The target is an acyl carrier protein from Actinomycetes. Its binding site is a largely helical surface and an adjoining loop, where hydrophobic side chains lie among acidic ones. The binder is a nanobody.

Target sequence: MTSSAVPSPADVRSRTRDALRQRLGPLDTVPDETPLPDALGPRYDSLTALECIGLVEAEFGIEVDFIEHDVRHAFRSIAAITGFVHDLLEDQASLRAHR

Starting nanobody: EVQLVESGGGLVQPGGSLRLSCAASGFILDSSYYIHWVRRAPGKGEELVARINLGSGRTYYADSVKGRFTISADISKNTAYLQMNSLRVEDTAVYYCARFPTGPGGLPPGSPLFHWGQGTLVTVSS

Here is the predicted structure of the unmutated complex.
């Protein structure tokens, strides 16, 4: 295994929650599947969403392609973010392995 | 202190051009960052207009501005730019630049990597 091994979905979830807490505050009462706008209400505006995308990008060292992805769908909830990030990291690891 | 200062806004007729500047101080514009241009029209939320990955040079443009706006940076002047051509009334907004991180690692609360400028007003009116 190289240092590029993909973190488990559970590890991705945990790191996502930690990264988002930096902007959103405590998330203990926010279920994974609940859409973030619904869980957080008016405080989750378009600027906050953009910053949350940036926190996830920085945490995992990824670049979200706004052209190729439905970003609103991919970042709608903690569960959606976890799946999106895990899939992206798997894809990146696969590309590096198949030079 | 980390600062981003936007300038270059003003009143322009439809079809005109403006070049916005985003001058950075207190840090070096380098491969560690994206620069984003975001606009807020009256009564509307924020819209990501353009961003550039300063490491790779890769850019993104909103569909509403694609082909008309160009984001760039001059590292030697520690400044990013938004060239806006063929301006339309719907481009009227306050334009902000922001620094976002490109790399891994947690961000402490209040991280300097999410610094926003004060904005510059662009009014497109006949």
């Amino acid at each position: 295994m190289t240092s590029s091994a993909v973190p488990s979905p559970a590890d991705v979830r945990s790191r996502t929650r930690d990264a988002l807490r930096q902007r959103l505050g405590p998330l203990d009462t926010v279920p994974d599947e609940t859409p973030l706008p619904d869980a957080l209400g008016p405080r989750y505006d378009s600027l906050t969403a953009l910053e949350c995308i940036g926190l996830v990008e920085a945490e995992f060292g990824i670049e979200v392609d706004f052209i190729e992805h439905d970003v609103r769908h991919a970042f709608r909830s903690i569960a959606a973010i976890t799946g999106f990030v895990h899939d992206l990291l798997e894809d990146q690891a696969s590309l590096r392995a198949h030079r | 202190e980390v600062q981003l200062v936007e300038s270059g806004g003003g009143l322009v007729q439809p079809g005109g051009s403006l070049r916005l500047s985003c001058a950075a101080s207190g840090f070096i514009l380098d491969s560690s960052y994206y620069i984003h241009w975001v606009r807020r029209a009256p009564g509307k939320g924020e819209e990501l207009v353009a961003r550039i990955n300063l490491g790779s040079g890769r850019t993104y443009y909103a569909d509403s501005v694609k082909g008309r706006f160009t984001i760039s940076a001059d590292i030697s002047k520690n400044t990013a730019y938004l060239q806006m051509n063929s301006l339309r009334v719907e481009d009227t907004a306050v334009y902000y630049c922001a620094r976002f991180p490109t790399g891994p690692g947690g961000l402490p609360p209040g991280s300097p990597l999410f610094h926003w400028g004060q904005g510059t007003l662009v009014t497109v009116s006949s």

Numbering runs sequentially along each chain, not by an antibody scheme. Initially, the binder's CDR3 covers the target helix from L50 to A58, CDR1 and CDR2 meet the loop around target E63, and the framework reaches target S46 and L47.

Every structure and effect on binding here is a computed estimate, not a measurement. Each design is compared with the reference, meaning the best design so far, and its changes carry forward only if it becomes the new reference.

## Design 1: Y34F

Does Y34F, in CDR1, retain, exceed or fall short of the starting design's binding?

Result: It is predicted to exceed it, and becomes the reference. Removing the hydroxyl costs a hydrogen bond to target E63, but the ring still rests against E63 and now also meets target E57. Elsewhere, binder L113 gains contact with target L55, while binder R58 stops packing against E63. The hydrogen bond appears dispensable.

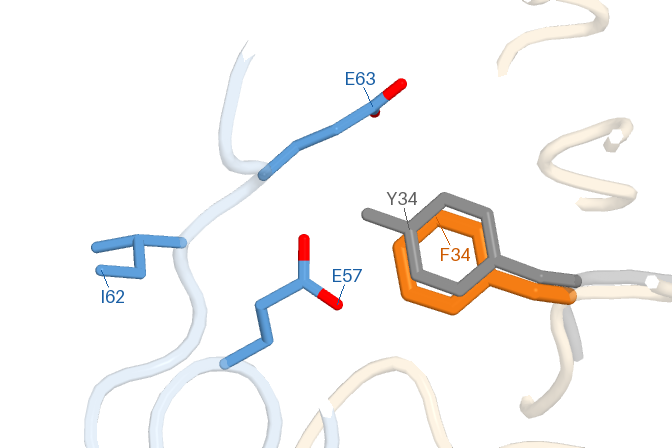
Y34F beside target E57, I62 and E63, with the old side chain gray, the new one orange and target residues blue. In every panel, a dashed line is a polar contact in that particular model; the text goes by what most predictions agree on, which may be fewer bonds.

## Design 2: P104L, L113I

Would discarding the CDR3 pair P104L and L113I mean missing a better binder?

Result: Yes, predicted binding improves, and this becomes the reference. Proline only grazes target A58 and E59, whereas L104 nestles against L55, A58 and E59 and forms a backbone hydrogen bond with A58. I113 keeps leucine's contacts with target Q22 and L55, and binder P101 eases away from A58. Better helix coverage by L104 is a plausible cause, though neither change is tested alone.

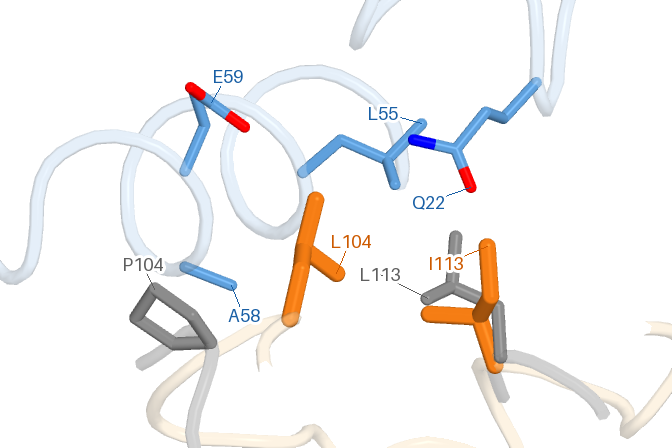
P104L and L113I with target Q22, L55, A58 and E59.

## Design 3: F100W

How is binding affected by F100W in CDR3?

Result: Negatively, according to the prediction. Both rings lie against target L50, E51 and G54, so the contacts do not explain the decline. Glycine leaves a shallow space on a helix, which may fit phenylalanine better than the bulkier tryptophan.

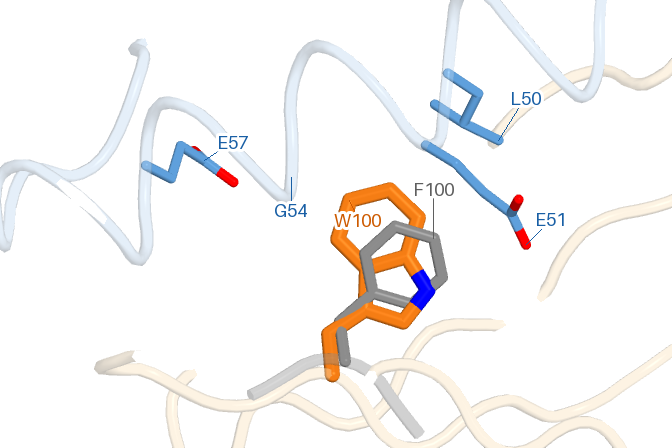
F100W with target L50, E51, G54 and E57.

## Design 4: R58P

Does R58P, in CDR2, help or hurt binding?

Result: It is predicted to hurt badly. Arginine forms salt bridges with target E63 and D65, while proline makes no lasting contact. Binder N53 also loses its hydrogen bond to E63, and binder F114 its contact with target G54. Losing a positive charge beside this acidic loop probably matters, and proline may also distort CDR2.

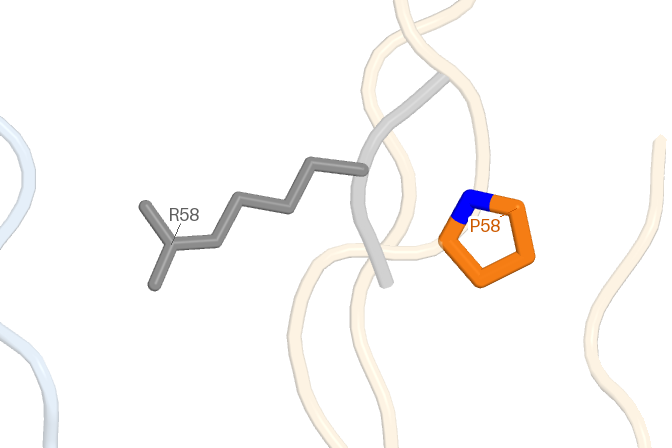
R58P, with the old binder laid onto the new pose and no target residue close enough to draw.

## Design 5: R51N, L104Y, F114Y

What do R51N in CDR2 and L104Y and F114Y in CDR3 mean for target engagement?

Result: Probably much weaker engagement. The variant cannot be placed reliably, so only the old contacts offer clues. Binder R51 pairs with target E57, hydrogen-bonds to the V64 backbone and leans on F66, a role that short, neutral asparagine seems unlikely to fill. Both tyrosines also add hydroxyls at positions that cover target L55.

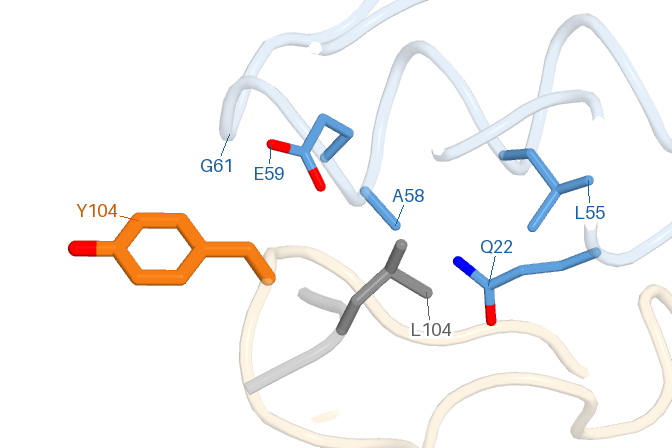
L104Y laid onto the earlier design's pose, near target Q22, L55, A58 and E59.

## Design 6: F34W, P101G, L104G

Suppose CDR1 receives F34W, and CDR3 receives P101G and L104G. Is binding predicted to drop?

Result: Yes, steeply, and no dependable complex emerges. In the reference, F34 rests on target E63, P101 brushes target A58, and L104 covers the helix. The glycines may loosen CDR3 and strip away packing, or tryptophan may crowd its site, but these effects cannot be separated.

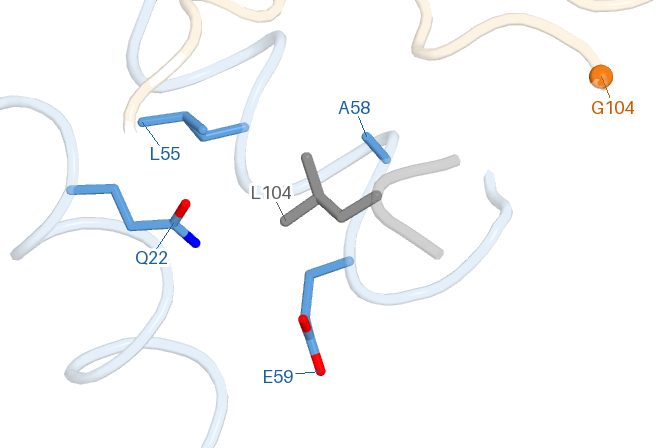
L104G laid onto the earlier design's pose, near target Q22, L55, A58 and E59.

## Design 7: F34Y, N53G, F100L

With F34Y, N53G and F100L, one in each CDR, does binding match, exceed or fall short of the reference?

Result: It is predicted to fall far short, with no trustworthy binding orientation. F34Y restores the starting residue beside target E63. Glycine removes the N53 side chain, a hydrogen-bond partner for E63, and leucine replaces the ring lying on target L50, E51 and G54. Either loss could contribute.

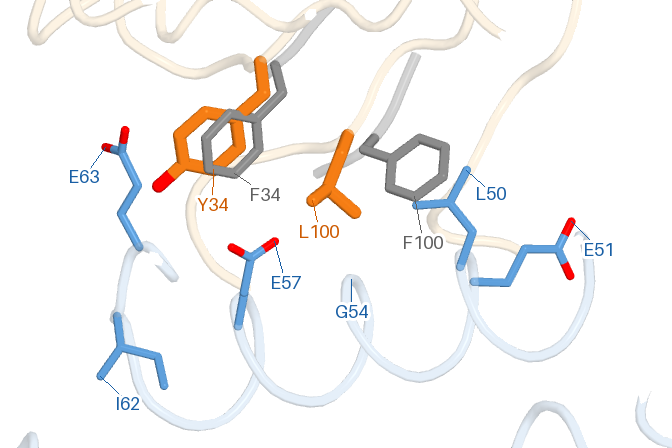
F100L and F34Y with target L50, E51, G54 and E63.

## Design 8: S56G, G103T, F114K

Would skipping the design with S56G in CDR2 and G103T and F114K in CDR3 mean overlooking a better binder?

Result: No, computed binding declines sharply. Binder positions 56 and 103 hardly engage the target before or after. F114 spans target E51, G54 and L55, whereas lysine keeps only E51, and binder R51 loses its hydrogen bond to target V64. A positive charge seems a poor substitute for hydrophobic coverage here, even beside a glutamate.

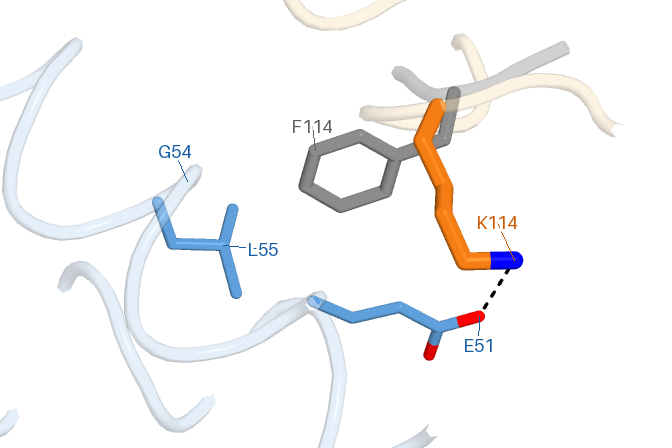
F114K with target E51, G54 and L55.

## Design 9: I28T, R51K, G103S

How does binding respond to I28T, R51K and G103S, one in each CDR?

Result: Positively, by prediction, and this becomes the reference. K51 preserves arginine's salt bridge to target E57 and hydrogen bond to the V64 backbone, but leaves target F66. Binder position 28 stays off the interface, and 103 still just skims target A58.

Elsewhere, binder V38 meets target L50, while binder N53 gains packing and Y60 a hydrogen bond with target E63. Binder Y60, F100 and F114 release target F66, L50 and G54, respectively. The gain may reflect this resettling, but no single change can claim it.

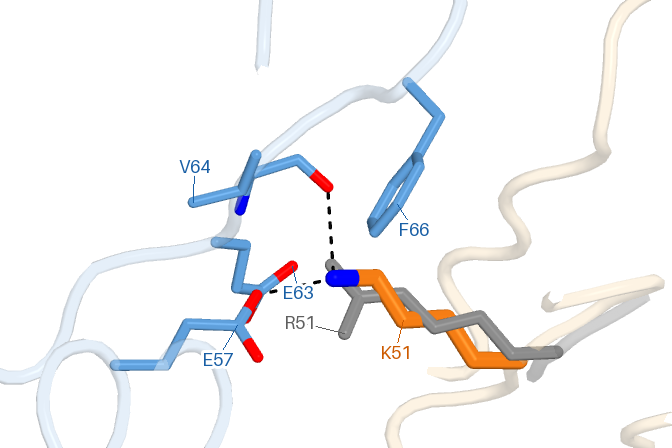
R51K with target E57, E63, V64 and F66.

## Design 10: F34I, R58P, L104M

Do F34I, R58P and L104M, spread across the CDRs, help or hurt?

Result: They are predicted to hurt greatly, leaving the binder's placement uncertain. In the reference, F34 and R58 engage target E63, and L104 lies over target L55, A58 and E59. R58P is very damaging alone in design 4 and could suffice here, so little can be learned about the other two.

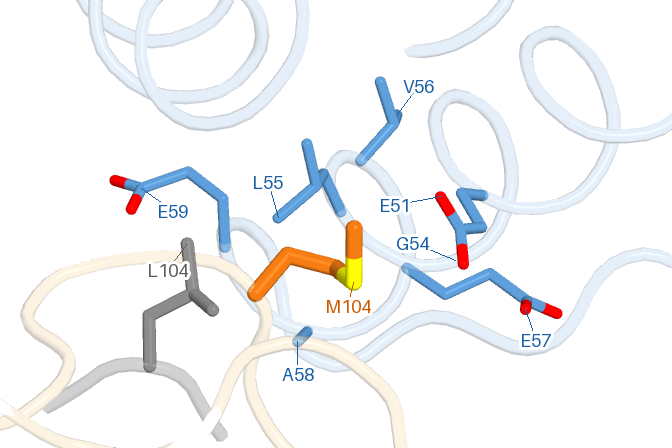
L104M laid onto the earlier design's pose, near target residues including L55, A58 and E59.

## Design 11: F34M, R58A, F114P

What happens to engagement with F34M in CDR1, R58A in CDR2 and F114P in CDR3?

Result: It probably becomes far weaker, and no credible pose is found. Alanine cannot keep arginine's salt bridge to target E63. The other changes remove the rings resting on target E63 and on E51 and L55, so the hold on both loop and helix may suffer.

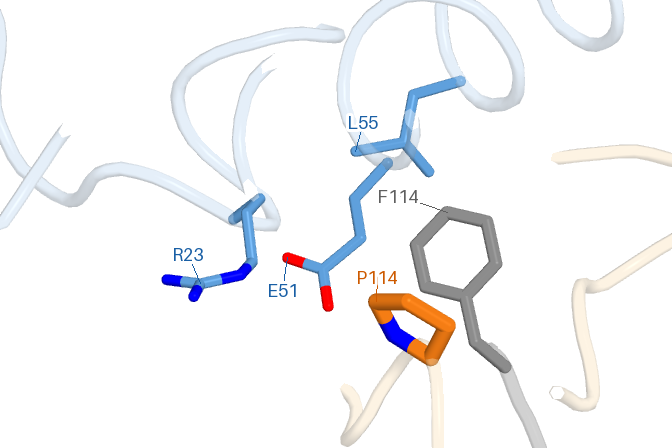
F114P with target R23, E51 and L55.

## Design 12: I113V

If I113V is introduced in CDR3, is binding predicted to drop?

Result: No, it is predicted to stay about level, and the reference keeps I113. The shorter valine loses target Q22 but still touches L55, while binder F114 regains target G54. Reaching Q22 therefore seems optional.

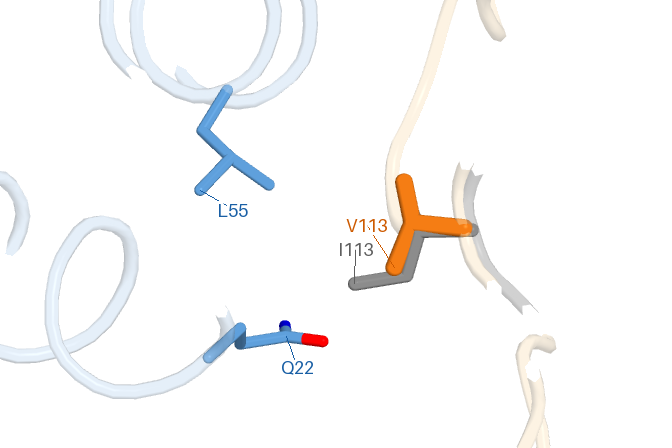
I113V with target Q22 and L55.

## Design 13: K51R, F114R

Does pairing K51R in CDR2 with F114R in CDR3 retain, exceed or fall short of the reference's binding?

Result: Modelled binding falls far short. R51 keeps lysine's polar contacts and adds target F66, while binder Y60 shifts from target E63 and D65 to F66. R114 still touches target E51, but loses L55 and brings its positive charge near target R23. Since earlier references accommodate R51, repulsion and lost packing at 114 are the likelier causes.

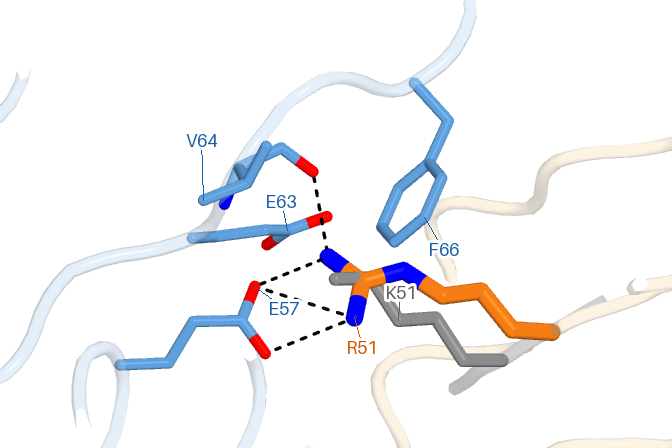
K51R with target E57, E63, V64 and F66.

## Design 14: F100I, S103N, F114L

Would setting aside the CDR3 combination F100I, S103N and F114L cost us a better binder?

Result: No, expected binding is much weaker. I100 keeps target G54 but loses E51, and L114 keeps target E51 but loses L55. Binder position 103 remains at the fringe of target A58. Hydrophobic character alone may be insufficient, since these branched side chains cover less helix than the flat rings.

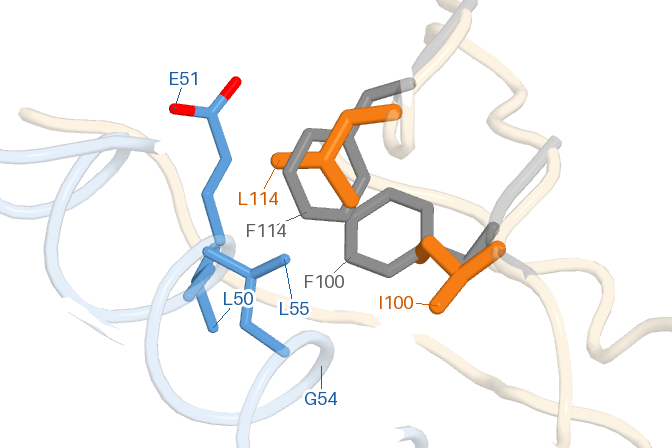
F100I and F114L with target L50, E51, G54 and L55.

## Design 15: S103Y

How does S103Y, in CDR3, affect binding?

Result: Hardly at all in the prediction, so S103 stays. Tyrosine, like serine, makes only glancing contact with target A58. The extra bulk apparently finds little to grip or collide with.

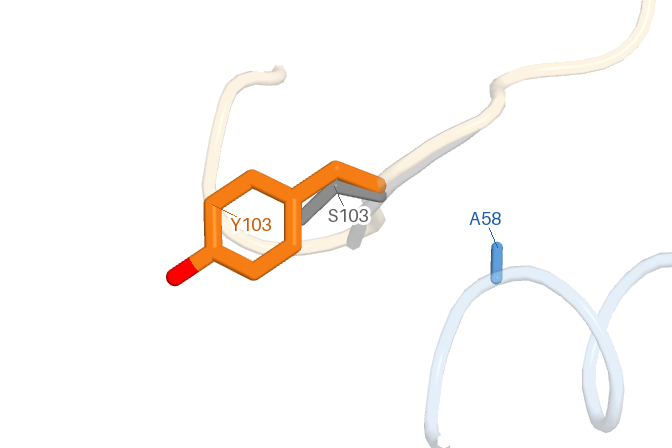
S103Y with target A58.

## Design 16: F34Y

Does F34Y, the return to the starting CDR1 residue, help or hurt?

Result: Neither, as predicted binding is about the same, and F34 stays. Tyrosine keeps the packing on target E63 and recovers its hydrogen bond, while binder N53 stops packing there. Phenylalanine's advantage in design 1 thus seems to depend on the surrounding sequence.

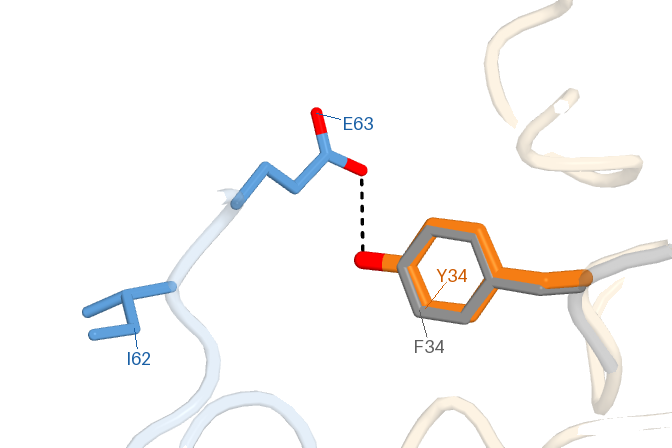
F34Y with target I62 and E63.

## Design 17: F100H, I113N

What consequence do the CDR3 changes F100H and I113N have for engagement?

Result: Probably a severe weakening. H100 retains target G54 but loses E51, and N113 retains target L55 but loses Q22. Binder F114 also slips from target L55 to G54. Because valine at 113 gives up Q22 harmlessly, added polarity against the helix is a more plausible cause than that lost contact.

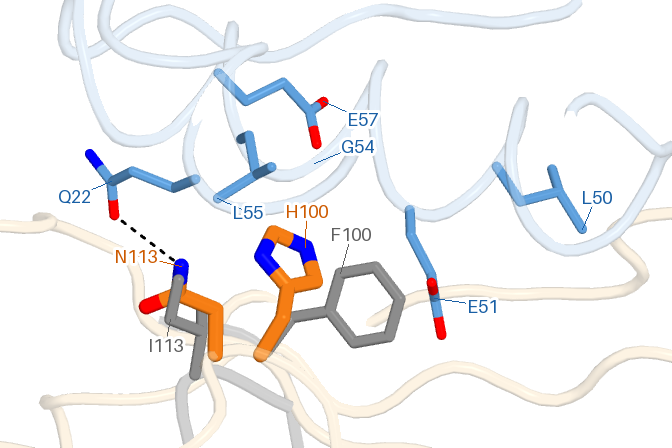
F100H and I113N with target Q22, E51, G54 and L55.

## Design 18: K51H, T102L, F114S

Assume K51H enters CDR2, and T102L and F114S enter CDR3. Is binding predicted to drop?

Result: Yes, heavily, and the model settles on no convincing arrangement. Histidine is shorter than lysine and mostly neutral, so it likely forfeits the salt bridge to target E57. Serine offers little to replace the ring on target E51 and L55. Binder T102 only brushes target E57 and A58, leaving its role unclear.

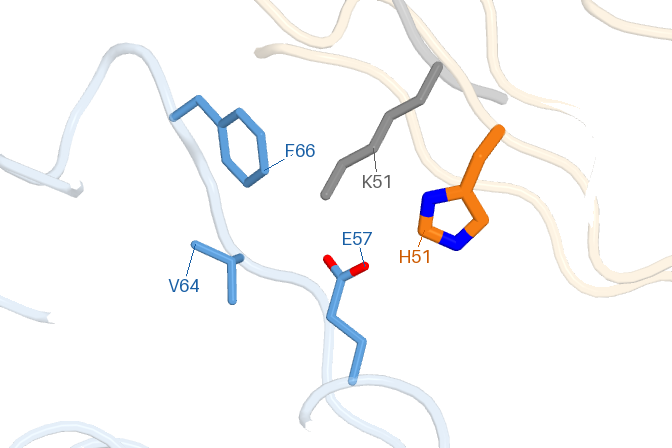
K51H with target E57, V64 and F66.

## What this target wants

The best overall is design 9, which carries I28T, Y34F, R51K, G103S, P104L and L113I. It is predicted to bind far better than the start, with a confidently modelled interface.

Final sequence: EVQLVESGGGLVQPGGSLRLSCAASGFTLDSSYFIHWVRRAPGKGEELVAKINLGSGRTYYADSVKGRFTISADISKNTAYLQMNSLRVEDTAVYYCARFPTSLGGLPPGSPIFHWGQGTLVTVSS

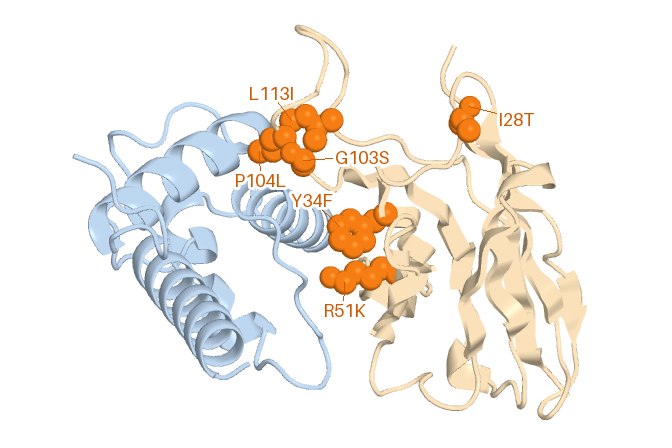
The final complex, with the target pale blue, the binder pale orange and side chains that differ from the start as orange spheres.

On the target helix, the predictions favor hydrophobic coverage from CDR3: phenylalanine at 100 over target E51 and G54, phenylalanine at 114 over E51 and L55, leucine at 104, and isoleucine or valine at 113. For the acidic patch, they favor lysine or arginine at binder position 51 facing target E57, with binder R58, N53, Y60 and phenylalanine or tyrosine at 34 gathered around target E63. Binder framework residues, including E46, L48 and W116, extend the interface but are untested, while position 103 accepts serine or tyrosine.

The predictions argue directly against proline at binder position 58 and tryptophan at 100. Less certainly, because the changes come in groups, they discourage other replacements of the rings at 100 and 114, loss of the positive charge at 51, and a positive charge at 114 near target R23.